Mutating a nanobody against a Vagococcus DUF771 protein

The starting design was a nanobody of 119 residues, set against a largely helical surface of a DUF771 domain-containing protein from Vagococcus. All the structures and binding effects that follow were computed, and none was measured.

The target sequence: MDLQKQFENLINESVDKRVADIEAKIVKPWVLMRDISGNLEKEARWITKHFCTTHFINLGLVKKIGGEWHFLNPEFLNYIHDVWWKEQK

The starting nanobody, numbered sequentially along its chain: QVQLVESGGGLVQAGGSLRLSCGASGTINNNTLLGWYRQASGKQRELVASILTADSAYYADSVKGRFTISRDNAKNTVYLQMNSLKPEDTAVYYCKAYDLRVRGSGDYWGQGTQVTVSS

The two are predicted to dock like this:
Amino acid sequence: MDLQKQFENLINESVDKRVADIEAKIVKPWVLMRDISGNLEKEARWITKHFCTTHFINLGLVKKIGGEWHFLNPEFLNYIHDVWWKEQK
Amino acid sequence: QVQLVESGGGLVQAGGSLRLSCGASGTINNNTLLGWYRQASGKQRELVASILTADSAYYADSVKGRFTISRDNAKNTVYLQMNSLKPEDTAVYYCKAYDLRVRGSGDYWGQGTQVTVSS
């Protein structure tokens, strides 16, 4: 009789769904300069100079809304860490 | 894993046009950054154009207004339309793919296609 395993699977599935829902609510599609500055350990002026450029804006990775820079999350940081750093001289 | 194959290169007179195609064997989705790079003999490889969505493309200054990048996700293909070609466009052109949602996945590169523009 696998009733205990069936019950445990239902509980685990419910927990997984709740965790996924919580994560969706806390994963921001856009993040602000403070988050980027903290992650890259660079000052805002440095980040503005290197990443708030036509390259990143035209790709949709960076956008200025209401006077504040917004960065596509997690795509912007993934690109910086995996691609952009490797291409710098 | 994604394999990329370029085609459409060749010899063309200055002022002519070519259309490059890059077919992918793996899944391309809206989070896949696709790009064309080129490497002229004796020079470093440089970004020519990149595209994330049909409306989100970047072009190097040297090709703006002459080159157009596009993508067809249903066919797993990215294109580079090259118009008004100049001798300085002579290079090996490479297709690249990167999944922006998967950190550490690495870049996928094609083997390249030669474009030669005669004066």

CDR3 made most of the contacts. Its Tyr98 lay against the target's Asn78, Asp82 and Val83, and Leu100 against the target's Glu75 and Tyr79, while Lys96 and Arg101 formed salt bridges with the target's Glu87 and Glu75, respectively. Alongside, Leu33 of CDR1 and Ser56 and Tyr58 of CDR2 gathered around the target's Leu59. Each trial was built on the best design so far, the incumbent, and compared with it.

The first trial combined Y58H, L100Y and R101K, and was predicted to bind far worse. Tyr58 had rested on the target's His55 and Leu59, Leu100 on its Glu75 and Tyr79, and Arg101 on its Pro74 and Glu75. The variant could not be placed reliably on the target, so there were no new contacts to read, and no single mutation could be blamed.

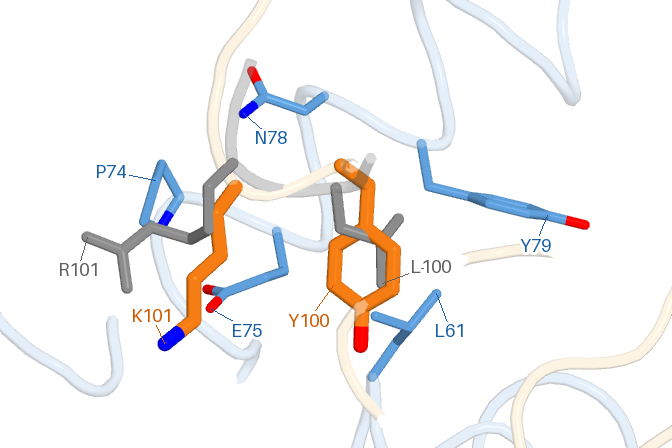
L100Y and R101K near the target's Pro74, Glu75 and Tyr79, with old side chains gray, new ones orange and target residues blue. Each close-up shows one of several predicted models, with close polar atoms joined by dashes; the text counts only contacts that most of the models share.

The second trial, N31D in CDR1, left predicted binding about the same. Asn31 had only grazed the target's Glu75. Aspartate put a like charge near that glutamate, and the binder's Arg103 lost a hydrogen bond to the target's Asn78, but neither seemed to matter much. The starting design stayed.

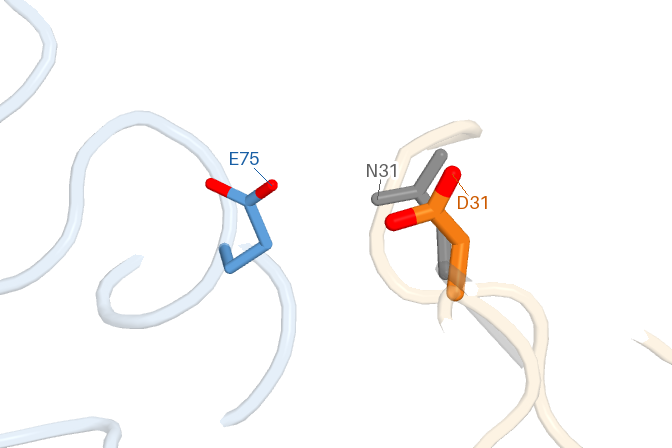
N31D beside the target's Glu75.

The third trial, A57T in CDR2, was predicted to bind far more tightly, and it became the incumbent. Alanine and threonine alike only brushed the target's Asn58 and Leu59, so the contacts did not explain the gain. A beta-branched side chain may have steadied this stretch of CDR2, but that is conjecture.

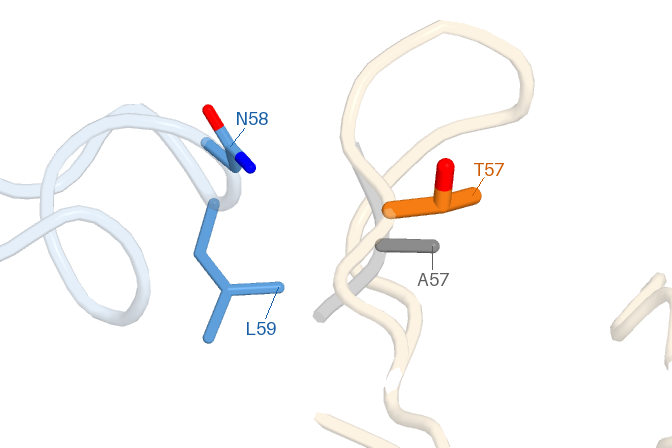
A57T with the target's Asn58 and Leu59.

The fourth trial brought Y58N, L100F and S105D together, and the predicted effect was strongly negative. The mutations replaced a ring lying on the target's Thr54, His55 and Leu59, enlarged the side chain facing its Tyr79, and added an acid near its Asp82. Any of these might have done harm, and with no dependable model of the complex they could not be separated.

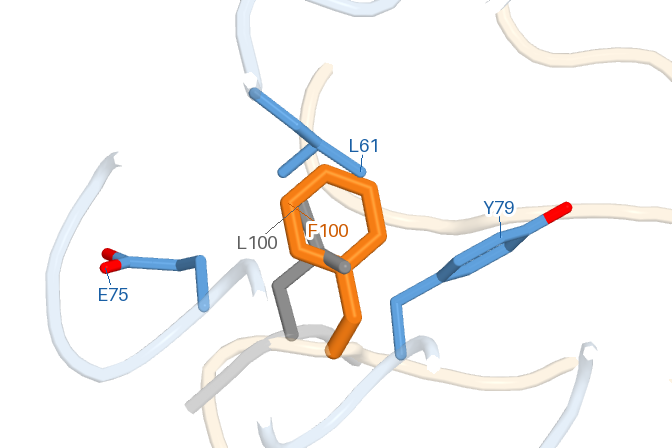
L100F with the target's Leu61, Glu75 and Tyr79.

In the fifth trial, Y58D, R101K and V102R were together expected to help, and all three were carried forward. Where Tyr58 had offered only packing, Asp58 hydrogen-bonded to the target's His55 and Asn58 while staying against its Leu59. Lys101 kept the salt bridge to the target's Glu75 but let go of Pro74, and Arg102, like the valine before it, hardly reached the target. The binder's Ser50 also settled against the target's Leu59, and its Ser105 backbone bonded to the target's Asp82. The new hydrogen bonds were a plausible source of the gain, though the credit belonged to the set.

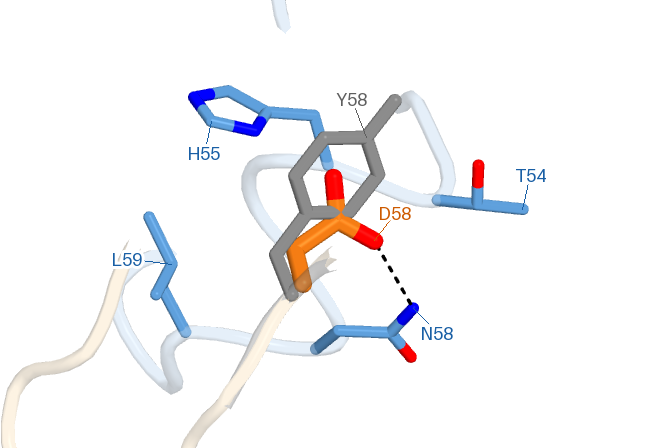
Y58D among the target's Thr54, His55, Asn58 and Leu59.

The sixth trial, K101G, was predicted to bind more weakly. Lysine had lain along the target's Glu75 and paired with its charge, whereas glycine managed only a faint touch on the target's Asn78. Since arginine had made the same salt bridge, I infer that this position benefits from a long, positive side chain.

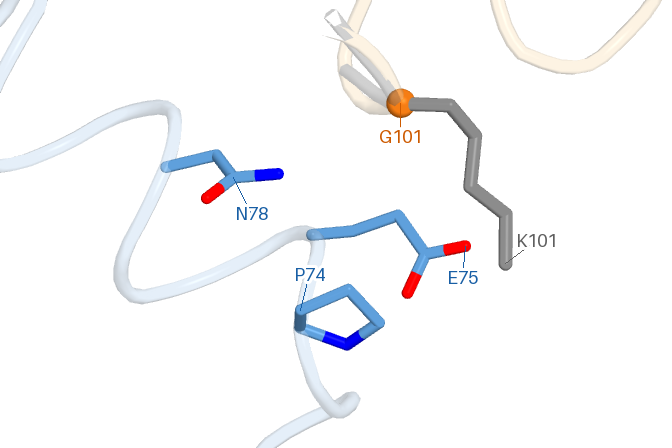
K101G near the target's Pro74, Glu75 and Asn78.

The seventh trial, S50Y in CDR2, was expected to hurt badly. Serine had touched just the target's Leu59, and tyrosine reached its His55 and Tyr79 too. Some contacts appeared elsewhere, but the binder's Leu33 came off the target's Leu59, and its Tyr98 came off the target's Tyr79. The ring probably took up room its neighbours needed, a reminder that a residue can touch more of the target while the whole fit suffers.

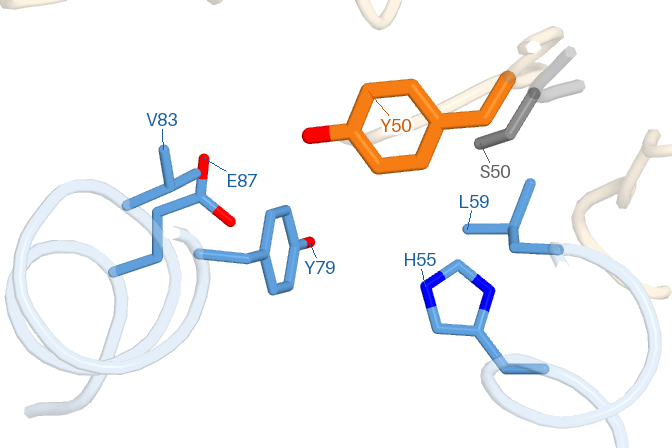
S50Y with the target's His55, Leu59 and Tyr79.

With R102Q, the eighth trial, predicted binding was essentially unchanged. Arginine and glutamine each made only glancing contact with the target's Asp82. This suggested that the charge at 102 had contributed little in the fifth trial. The incumbent kept Arg102.

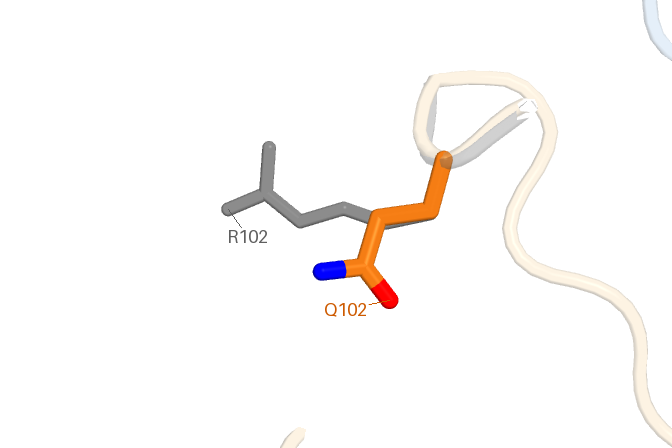
R102Q, with no target residue close enough to be drawn.

The ninth trial made T57P, D58F and K101R, and was predicted to bind much worse. No trustworthy placement emerged. Proline would restrict the CDR2 backbone beside the target's Asn58 and Leu59, and phenylalanine could not supply Asp58's hydrogen bonds. Arginine at 101 had already paired with the target's Glu75 in earlier designs, so suspicion leaned toward the CDR2 mutations, without singling out either.

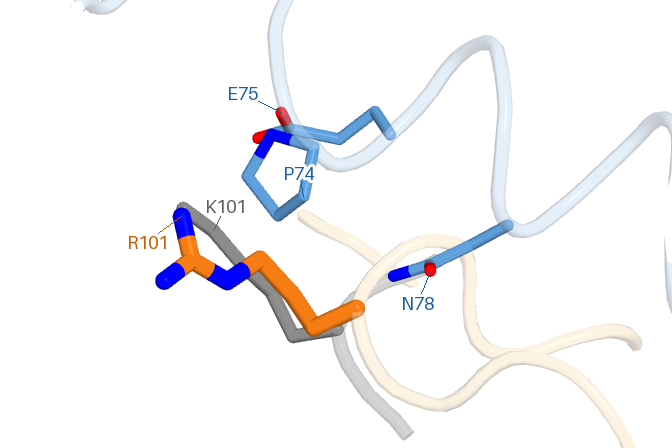
K101R, laid onto the earlier design's pose, near the target's Pro74, Glu75 and Asn78.

For the tenth trial, Y98K, G104V and G106A, the predicted effect was large and negative. Tyr98 had spread across the target's Asn78, Tyr79, Asp82 and Val83, hydrogen-bonding to the Asn78 backbone and to Asp82. Lysine made a salt bridge with Asp82 but gave up Asn78 and Tyr79, and it sat near the target's like-charged Lys86. Val104 lost the glycine's backbone bond to the target's Asp82, and Ala106 lost even a slight contact there. The salt bridge apparently could not offset the combined losses.

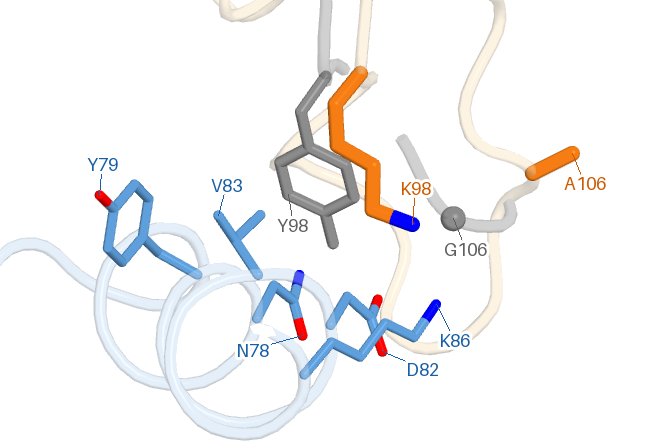
Y98K and G106A with the target's Asn78, Tyr79, Asp82, Val83 and Lys86.

The eleventh trial, D58T, was predicted to bind far more weakly. Threonine kept the hydrogen bond to the target's His55 and the packing on its Leu59, but no longer engaged its Asn58. Contacts shifted in CDR3 as well, with the binder's Tyr98 leaving the target's Tyr79. Aspartate's carboxylate seemed better able to span His55 and Asn58 than a lone hydroxyl, although tyrosine had been workable here through packing alone.

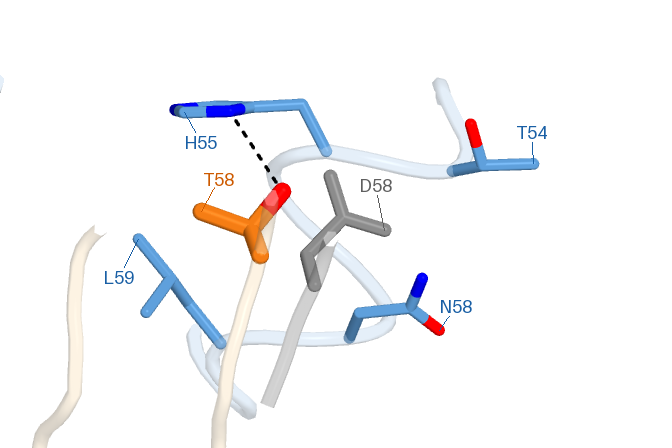
D58T facing the target's Thr54, His55, Asn58 and Leu59.

In the twelfth trial, L100H was expected to hurt greatly. Leucine had nestled against the target's Glu75 and Tyr79, with its backbone bonded to the target's Asn78. With histidine, the nanobody found no reliable position. A flat, polar ring probably suited this spot poorly, and the tyrosine and phenylalanine variants were consistent with a dislike of rings, though they had carried other mutations.

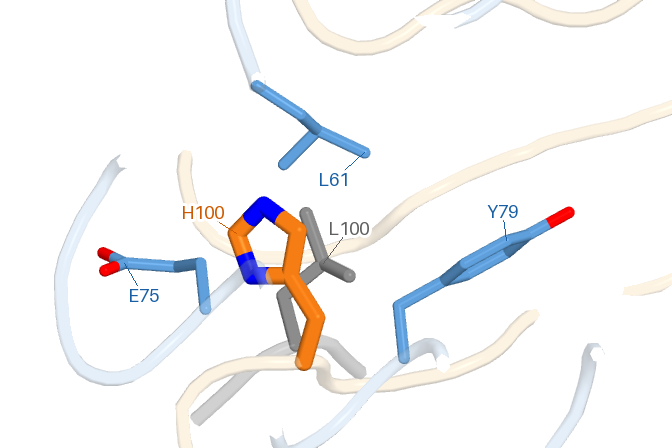
L100H with the target's Leu61, Glu75 and Tyr79.

The thirteenth trial, D107P, was predicted to bind better, and it became the incumbent. Asp107 had leaned on the target's Val83 while holding a negative charge near its Glu87. Proline kept the packing and removed that charge. The binder's Arg103 gained a salt bridge to the target's Asp82, while the Ser105 backbone lost its bond there. Relief of repulsion is a likely explanation, perhaps helped by a stiffer loop.

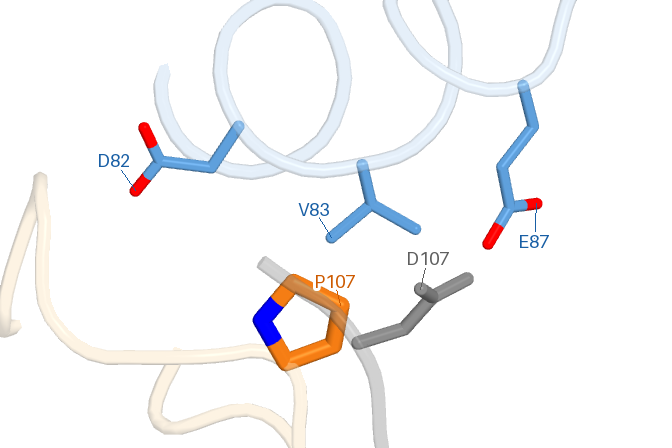
D107P near the target's Asp82, Val83 and Glu87.

The fourteenth trial, T53S in CDR2, made no real difference to predicted binding, and Thr53 stayed. Neither residue held a lasting contact with the target. The salt bridge from the binder's Arg103 to the target's Asp82 disappeared, which suggested that it was not the main benefit of Pro107.

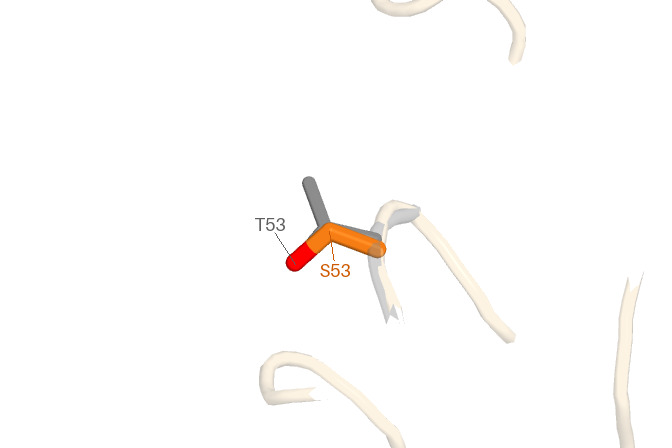
T53S, with no target residue near enough to appear.

The fifteenth trial, L100D, had a strongly negative predicted effect. The complex could not be modelled with any certainty, so the reason has to be inferred. Aspartate would take away leucine's nonpolar surface from the target's Tyr79 and put a negative charge beside its Glu75.

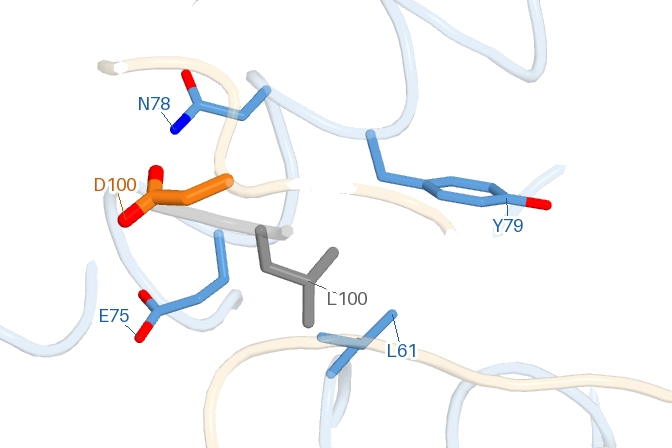
L100D, laid onto the earlier design's pose, with the target's Leu61, Glu75, Asn78 and Tyr79.

The sixteenth trial, L100I, was predicted to bind worse. Isoleucine kept leucine's contacts with the target's Glu75, Asn78 and Tyr79, and even reached its Leu61, while the binder's Arg103 traded its salt bridge to the target's Asp82 for a hydrogen bond to Asn78. These contacts did not readily explain the loss. Branching closer to the backbone may have fitted the site or the loop less comfortably.

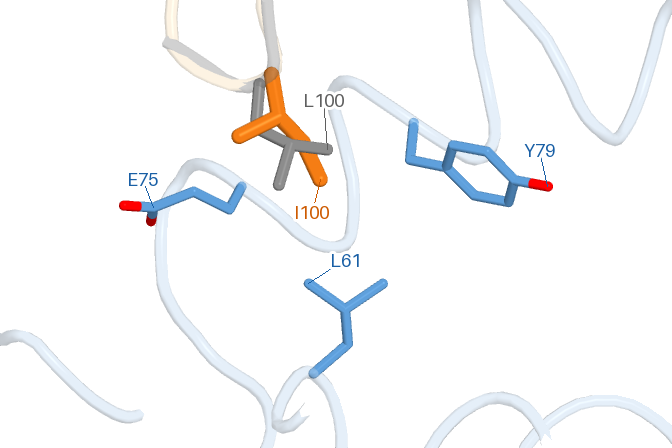
L100I against the target's Leu61, Glu75 and Tyr79.

The seventeenth trial, L100N, was expected to hurt severely. Asparagine kept the backbone bond to the target's Asn78 and still touched its Glu75, but lost leucine's packing on its Tyr79. Because asparagine is uncharged and roughly leucine's shape, the loss pointed to a need for nonpolar surface here.

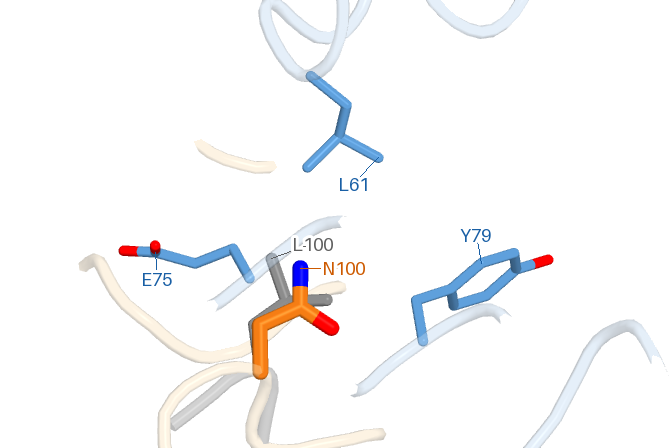
L100N beside the target's Leu61, Glu75 and Tyr79.

The best design overall was therefore the one from the thirteenth trial, carrying A57T, Y58D, R101K, V102R and D107P. It was predicted to bind far better than the starting design, with a confidently modelled interface.

Its sequence: QVQLVESGGGLVQAGGSLRLSCGASGTINNNTLLGWYRQASGKQRELVASILTADSTDYADSVKGRFTISRDNAKNTVYLQMNSLKPEDTAVYYCKAYDLKRRGSGPYWGQGTQVTVSS

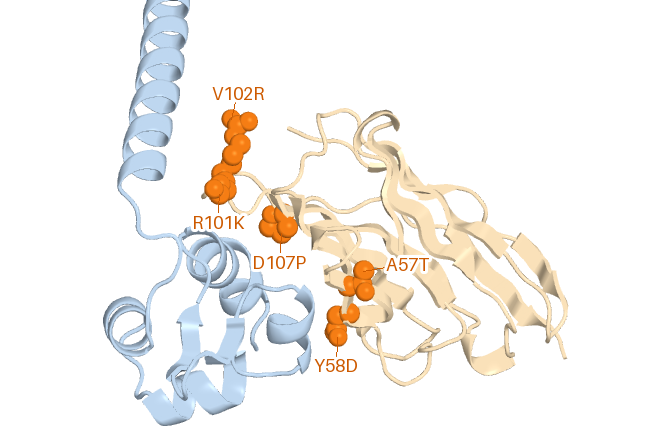
The whole final complex, with the target pale blue, the binder pale orange and the side chains that differ from the start as orange spheres.

So what did this target want? Along its helix from Glu75 to Glu87, the predictions favored leucine at binder position 100, against the target's Tyr79, and a long, positive side chain at 101, paired with its Glu75. They supported keeping the binder's Tyr98 and Gly104, though these were only changed together, and preferred proline to an acid at 107, near the target's Val83 and Glu87. The binder's Leu33 on the target's Leu59 and Tyr79, and its Lys96 paired with Glu87, also belonged to the interface but were never varied.

Around the target's His55, Asn58 and Leu59, the predictions favored aspartate at binder position 58, a small residue at 50 and, for reasons the contacts left open, threonine at 57. Binder positions 31, 53 and 102 tolerated the substitutions tried. The changes to avoid, on these predictions, were bulk at 50, threonine at 58, glycine at 101, and polar, acidic or beta-branched side chains at 100, probably along with aromatic ones.